Redesigning a minibinder for a bacterial DNA glycosylase

The target is a putative 3-methyladenine DNA glycosylase from Bradyrhizobium diazoefficiens: MAPTSKTSPPRLGKPLKRAFFGRSVREVAHDLIGATMLVDGVGGLIVEVEAYHHTEPAAHSYNGPTPRNHVMFGPPGFAYVYRSYGIHWCVNFVCEAEGSAAAVLIRALEPTHGIAAMRRRRHLQDVHALCSGPGKLTEALGITIAHNALPLDRPPIALHARTEDLEVATGIRIGITKAVELPWRYGVKGSKFLSKPFPK

The starting design is a 91-residue minibinder: REFNLNVDDFKSADDFMDDLVEYLKESGVSEKELDRNRERFKGNKNEKRKEYLVRKYLRRIAEQAAEGEEVLKGMTDDQAERFLDDMVDDL

Computed backbone of the complex, before any changes:
């Protein structure tokens, strides 16, 4: 696996198990920053996420279960993948006790593994543009509807805990029109791989 | 009216963007945000990338139309803004 232009990939931390996701969605979101996400060995560091909870109106689950969102209402530790406006896939990790319908949206990665495959899938070379948005990272990692409802602790999906202390920035979420005041967007402070910078 | 979804039937990436913006305006989407994304797209100099993206997005929309899902019909201002932002940010 080729590293980014200047460094080797970071060492992988411990695998994240189902219990990791059984916690509060805000705690999971915070602790996911700096973790590594791989799909069939392709992926990188999670640098930006957003939390959603059924009690606030921006969540897909706010008005109860539907055929599209039923995965959110299931047990924690599973992927929820949906097609945004018919154009790209978004991947979410279901959190909290079954029925809580809380999830973390993965918004951006710093590429570390399988960068050649990402470049091929994305049809571009700039490492900063491979995974700097929710539709970009799913295209780069080859995530589609086939990954919906898959467990996060078994192939093809692998998640590894962060191995470094890092500063987590918090801000308002992007691209929503309801509950816009909630500071449930988390990211690596100062990362060049964010989809959108955090205000300083 | 229907937007032309034929991936082989556009003259240039910039013409496609003009056509898409005009279609969305006729459907009632806010003009200001559409014009901003048109300008961002047309200002990008990577013509090969622009053409690739137009074909990629057209194919995705056409596939869903064939499944009975009309992606472009009835977009709210927020949906259209997000759609165009995602497309233009993908340059």
């Amino acid at each position: 696996m080729a590293p980014t232009s200047k460094t080797s990939p970071p060492r992988l931390g411990k695998p994240l198990k189902r219990a990791f996701f059984g916690r509060s969605v805000r705690e999971v979101a915070h602790d996911l920053i700096g973790a590594t996400m791989l799909v069939d060995g392709v992926g990188g560091l999670i640098v930006e996420v957003e939390a959603y909870h059924h009690t606030e109106p921006a969540a897909h689950s706010y008005n109860g279960p539907t055929p599209r969102n039923h995965v959110m209402f299931g047990p924690p530790g599973f992927a929820y993948v949906y097609r945004s406006y018919g154009i790209h896939w978004c991947v979410n990790f279901v959190c909290e006790a079954e029925g809580s319908a809380a999830a973390v949206l993965i918004r951006a990665l710093e590429p570390t593994h399988g960068i050649a495959a990402m470049r091929r899938r994305r049809h571009l070379q700039d490492v900063h543009a491979l995974c700097s948005g929710p539709g970009k990272l799913t295209e780069a990692l080859g995530i589609t509807i086939a990954h919906n409802a898959l467990p996060l602790d078994r192939p093809p999906i692998a998640l590894h805990a962060r191995t470094e202390d890092l500063e987590v920035a918090t801000g308002i979420r992007i691209g929503i029109t309801k509950a816009v005041e909630l500071p449930w967007r988390y990211g690596v402070k100062g990362s060049k791989f964010l989809s959108k910078p955090f205000p300083k | 009216r229907e937007f032309n979804l034929n991936v082989d039937d556009f003259k240039s990436a910039d013409d496609f963007m003009d056509d898409l913006v005009e279609y969305l305006k006729e459907s009632g989407v806010s003009e200001k945000e559409l014009d901003r994304n048109r300008e961002r797209f047309k200002g990008n100099k990577n013509e090969k990338r622009k053409e690739y993206l137009v074909r990629k997005y057209l194919r995705r929309i056409a596939e869903q139309a064939a499944e009975g899902e009309e992606v472009l019909k009835g977009m709210t201002d927020d949906q259209a803004e997000r759609f165009l932002d995602d497309m233009v940010d993908d340059l």

The site includes a strand and loop of the target running from R83 through Y85, G86 and I87 to H88, along with a charged patch around R122, H123, K136 and E139. The binder meets it with helices 3 and 4. All structures and outcomes here are computed predictions, and none has been measured in an experiment. Each mutant is made from the best design so far, called the parent, and compared with it.

Q: In binder helix 3, R60 forms a salt bridge with target E139, lies against I87 and hydrogen-bonds to its backbone. Binder Q64 rests on target R83 and G86. Would R60S with Q64N help or hurt the interaction?

A: Hurt slightly, by prediction, so the parent stays. S60 still touches target I87 but loses the salt bridge and hydrogen bond, while N64 gains a hydrogen bond to the backbone of target G86. The new contacts probably fall short of replacing arginine's reach and charge.

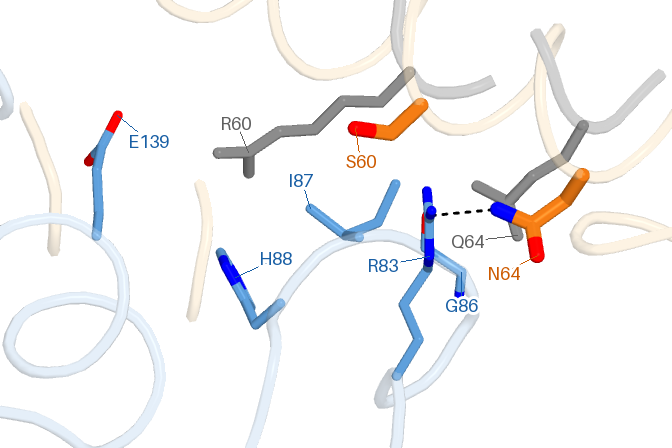
R60S and Q64N near target R83, G86, I87 and E139, with old side chains gray, new ones orange and target residues blue. Dashes in these pictures mark polar contacts in a single prediction; the text counts only contacts that most of the models share.

Q: Q64A alone shortens the side chain resting on target R83 and G86. Does it undermine what the parent already does well?

A: No, it builds on it slightly in the prediction, and this mutant becomes the parent. A64 keeps contact with target R83, binder E69 gains a salt bridge to that arginine, and binder V71 meets target G86. A smaller residue may let the neighboring loop settle closer.

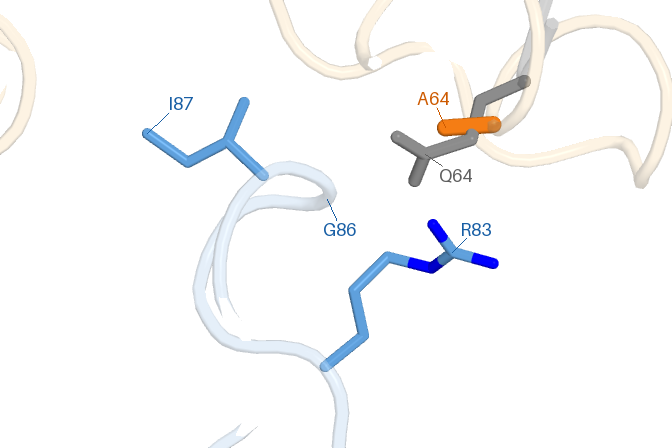
Q64A beside target R83, G86 and I87.

Q: In binder helix 4, F83 leans on target I87, and D90 pairs with target R122 while sitting near the like-charged E139. Does F83Y with D90E help or hurt?

A: It hurts predicted binding badly, and the parent stays. Both new residues keep the old contacts, but the binder shifts and its R49 loses contact with target R122 and L124. An added hydroxyl or a longer acid may be hard to accommodate, though neither is tried alone.

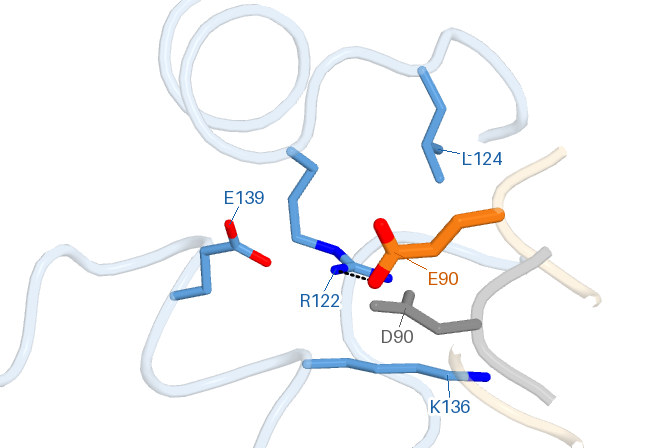
D90E among target R122, L124, K136 and E139.

Q: Binder loop residue E69 pairs with target R83. In helix 4, R82 lies against target Y85 and G175, and D86 grazes target H88. Would a mutant with E69D, R82E and D86E outcompete the parent?

A: Yes, it is predicted to, and all three changes carry forward. In a shifted pose, D69 keeps the salt bridge, E82 pairs with target R107 and touches P134, and E86 hydrogen-bonds to target H88 and rests on K136. Binder loop residues L72, G74 and M75 also engage target Y85. Acids plausibly suit this basic stretch, but the gain belongs to the set.

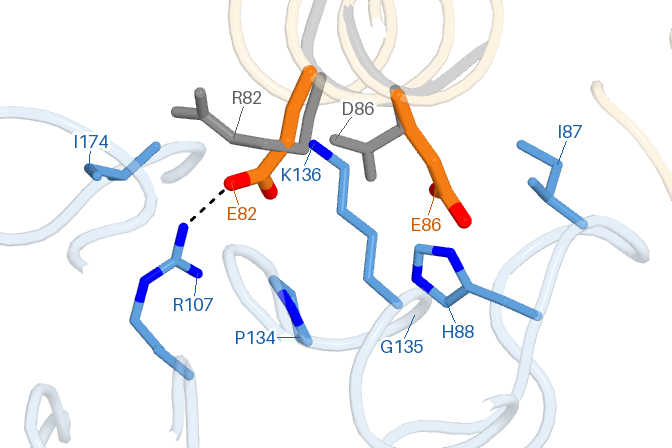
R82E and D86E near target H88, R107, P134 and K136, with the old binder laid onto the new pose.

Q: In binder helix 4, Q79 hydrogen-bonds to target Y85 and contacts G175, while F83 covers target I87. Where does Q79T with F83V belong: stronger binder, weaker binder or no change?

A: A much weaker binder, as modelled, so it is dropped. T79 bonds to the backbone of target Y85 and V83 still reaches target I87, but binder L72, G74 and M75 lose their hold on that tyrosine. The larger original side chains may support the loop's position.

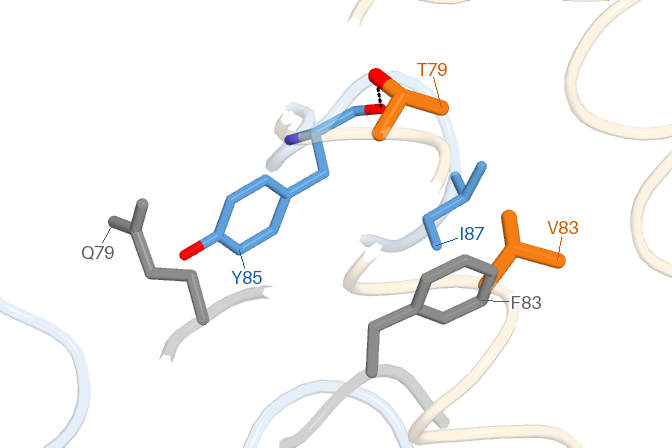
Q79T and F83V beside target Y85 and I87, with the old binder overlaid on the new pose.

Q: At opposite ends of binder helix 4, D78 touches target G175, and D90 pairs with target R122 and contacts L124. Would D78Y with D90L help or hurt the interaction?

A: Hurt, by a large predicted margin, and the parent stays. No reliable bound arrangement emerges, so there are no new contacts to interpret. Removing the acid that pairs with target R122 is one plausible cause, and the bulk of the new tyrosine is another.

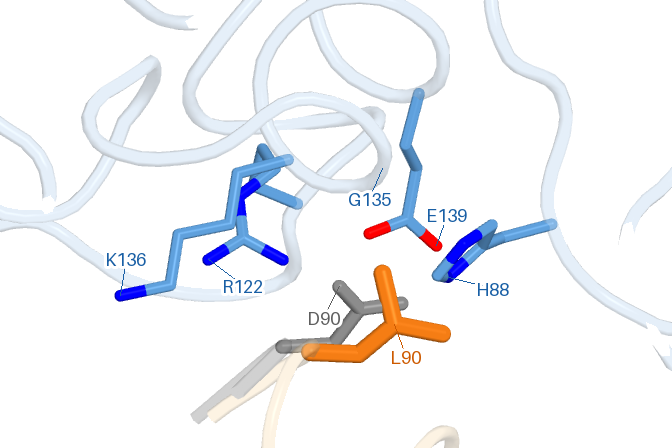
D90L near target R122, K136 and E139, with the old binder laid onto the new pose.

Q: Binder E67, in helix 3, forms a salt bridge with target R83. Binder L72 shares a backbone hydrogen bond with target Y85 and, like binder F83, touches target I87. Do E67Q, L72W and F83L undermine what the parent does well?

A: Yes, they undermine predicted binding and are dropped. The pose shifts, Q67 offers target R83 a hydrogen bond in place of the salt bridge, and W72 only brushes target Y85. L83 still meets target I87, but binder G74 and M75 lose contacts. Tryptophan may be too bulky for this loop, although the other changes could contribute.

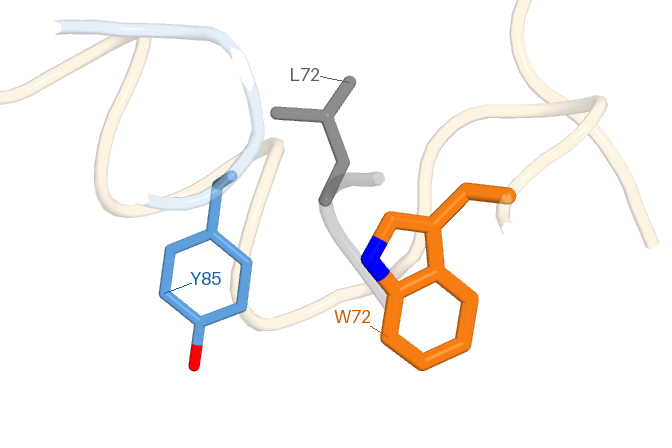
L72W beside target Y85, with the old binder superimposed on the new pose.

Q: Binder Y52, in helix 3, hydrogen-bonds to target H123, while binder D69 and D90 pair with target R83 and R122, respectively. Does combining Y52S, D69W and D90M help or hurt?

A: It hurts greatly in the prediction, and the parent stays. S52 and W69 make no lasting contact with the target. M90 lies against target R122, H123 and E139 but cannot form a salt bridge. Giving up polar partners across the site probably outweighs this packing.

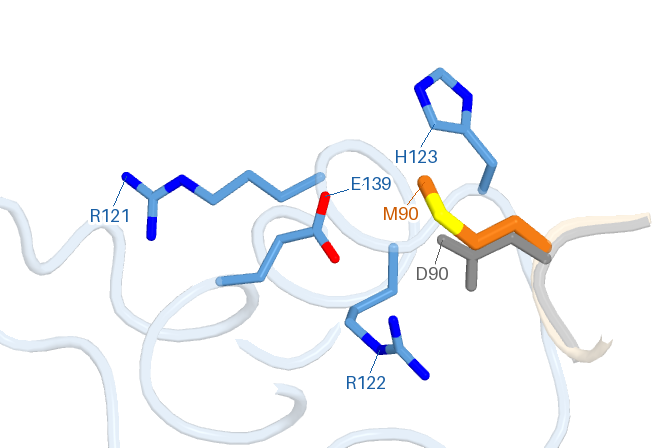
D90M near target R122, H123 and E139, with the old binder laid onto the new pose.

Q: Along binder helix 4, Q79, F83 and D90 engage target Y85, I87 and R122, respectively. Would a mutant with Q79L, F83V and D90F outcompete the parent?

A: No, it is expected to lose heavily and is set aside. Its placement on the target is too uncertain to explain the result. Chemically, leucine cannot replace glutamine's side-chain hydrogen bond, nor phenylalanine the aspartate's charge.

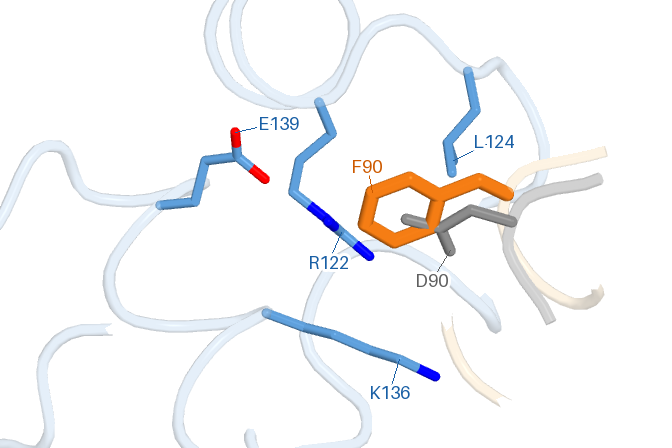
D90F among target R122, L124, K136 and E139.

Q: Binder K11 sits in a loop without stable target contact, whereas binder Y52 and D90 hold target H123 and R122. Which bin fits K11D, Y52R and D90A together: stronger binder, weaker binder or no change?

A: A far weaker predicted binder, so the parent stays. D11 also finds no partner, R52 just skims target H123, and A90 scarcely reaches target R122, H123 and L124. The lost hydrogen bond and salt bridge are likely causes.

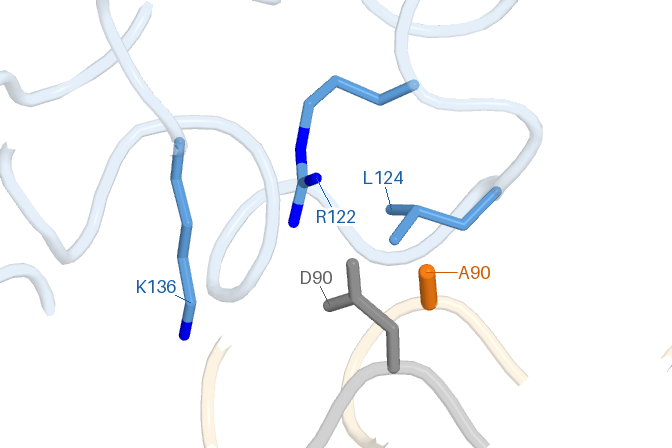
D90A near target R122, L124 and K136.

Q: In binder helix 3, I61 lightly touches target G86, and in the loop D69 pairs with target R83. Would I61L with D69E help or hurt the interaction?

A: Help, according to the prediction, and this mutant becomes the parent. L61 settles against target G86, the restored E69 keeps its salt bridge, and binder E63 also pairs with target R83. Leucine's shape may fit better over the glycine, though the longer acid could share the credit.

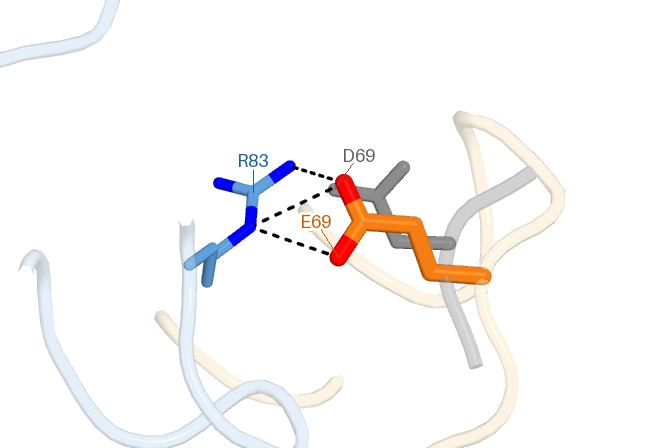
D69E beside target R83.

Q: In binder helix 4, E86 hydrogen-bonds to target H88 and lies against both it and K136. Does E86N undermine what the parent does well?

A: Yes, it undermines modelled binding, so glutamate stays. N86 still touches target K136 but loses H88, and binder D89 loses its salt bridge to that lysine. This single change shows that the position matters, probably through charge, reach or both.

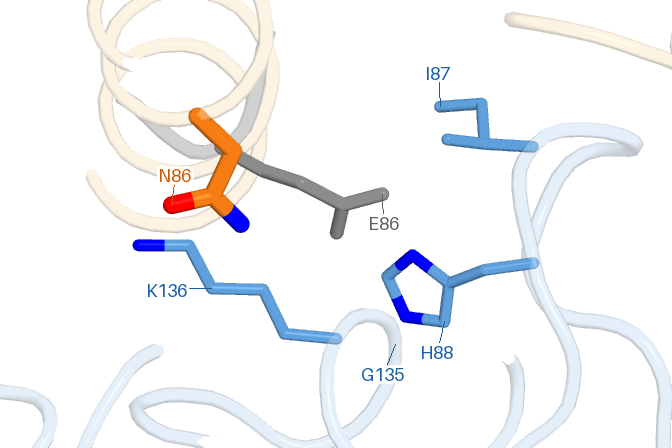
E86N near target H88, G135 and K136.

Q: In the binder's loop, E69 pairs with target R83, and V71 brushes target Y85 and G86. In helix 4, D89 pairs with target K136. Does combining E69K, V71L and D89A help or hurt?

A: It hurts predicted binding severely, and the parent stays. K69 has no steady partner, while L71 and A89 only graze target Y85 and K136, respectively. Binder E63 loses its salt bridge, and the loop loses its backbone bonds to target Y85. Reversing one charge and removing another opposite basic residues likely explains much of the loss.

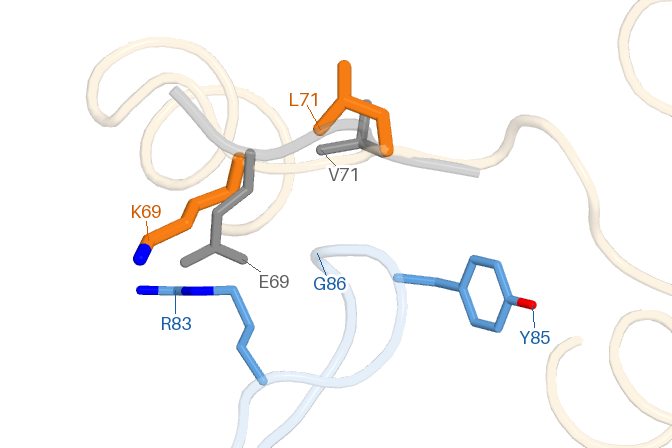
V71L and E69K beside target R83, Y85 and G86.

Q: Binder L61 rests on target G86, binder E82 pairs with target R107, and binder E86 engages target H88 and K136. Would a mutant with L61F, E82Q and E86D outcompete the parent?

A: Plausibly not; they are predicted to be evenly matched, and the parent is kept. F61 reaches target I87 as well as G86, and D86 trades target H88 for a salt bridge with K136. Q82 loses its partner, and binder E63 and E67 no longer pair with target R83. The gains and losses may roughly cancel.

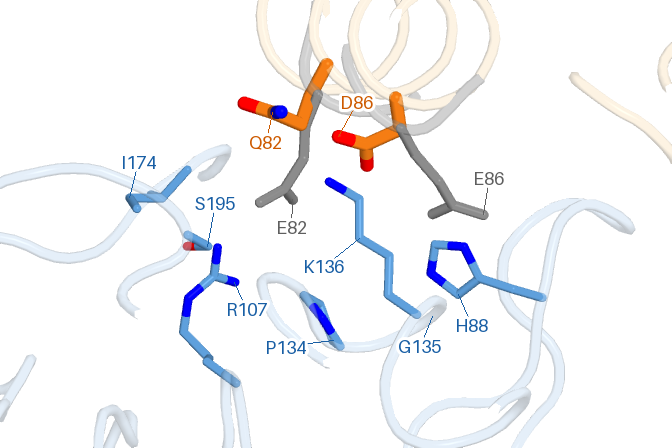
E86D and E82Q near target H88, R107, P134 and K136.

The best design overall differs from the start by I61L, Q64A, R82E and D86E. Its interface is confidently modelled, and it is predicted to bind far better than the starting design.

Its sequence is: REFNLNVDDFKSADDFMDDLVEYLKESGVSEKELDRNRERFKGNKNEKRKEYLVRKYLRRLAEAAAEGEEVLKGMTDDQAEEFLDEMVDDL

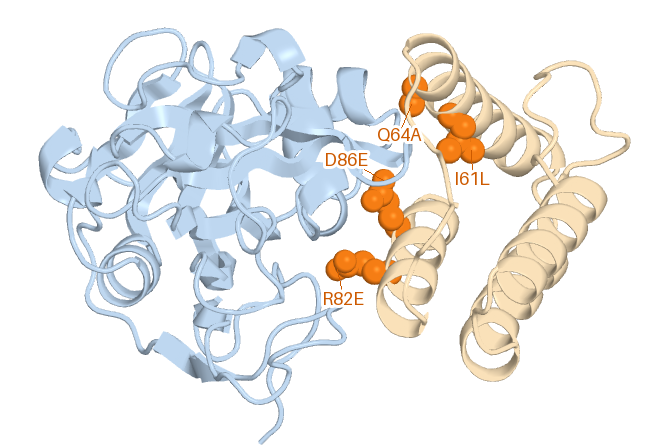
The final complex, with the target pale blue, the binder pale orange and side chains that differ from the start as orange spheres.

The predictions favor a binder that sets acids against this target's basic residues: binder E63, E67 and E69 around target R83, E82 at target R107, E86 and D89 by target H88 and K136, and D90 at target R122. Position 86 fares worse with asparagine, although aspartate is tolerated in a combination that also removes the charge at 82. Every mutant replacing binder D90 fares far worse, even with glutamate, but each carries other changes too.

Around target Y85, G86 and I87, the predictions favor a close fit, with leucine at binder position 61, a small residue at 64, glutamine at 79, phenylalanine at 83, and a loop whose L72 and G74 can hydrogen-bond through the backbone. Binder Y52 and R60 supply polar links to target H123 and E139. On evidence drawn mostly from combined changes, the things to avoid are shortening those two side chains, adding tryptophan to the loop, placing a positive charge opposite target R83, and swapping paired acids for hydrophobic residues.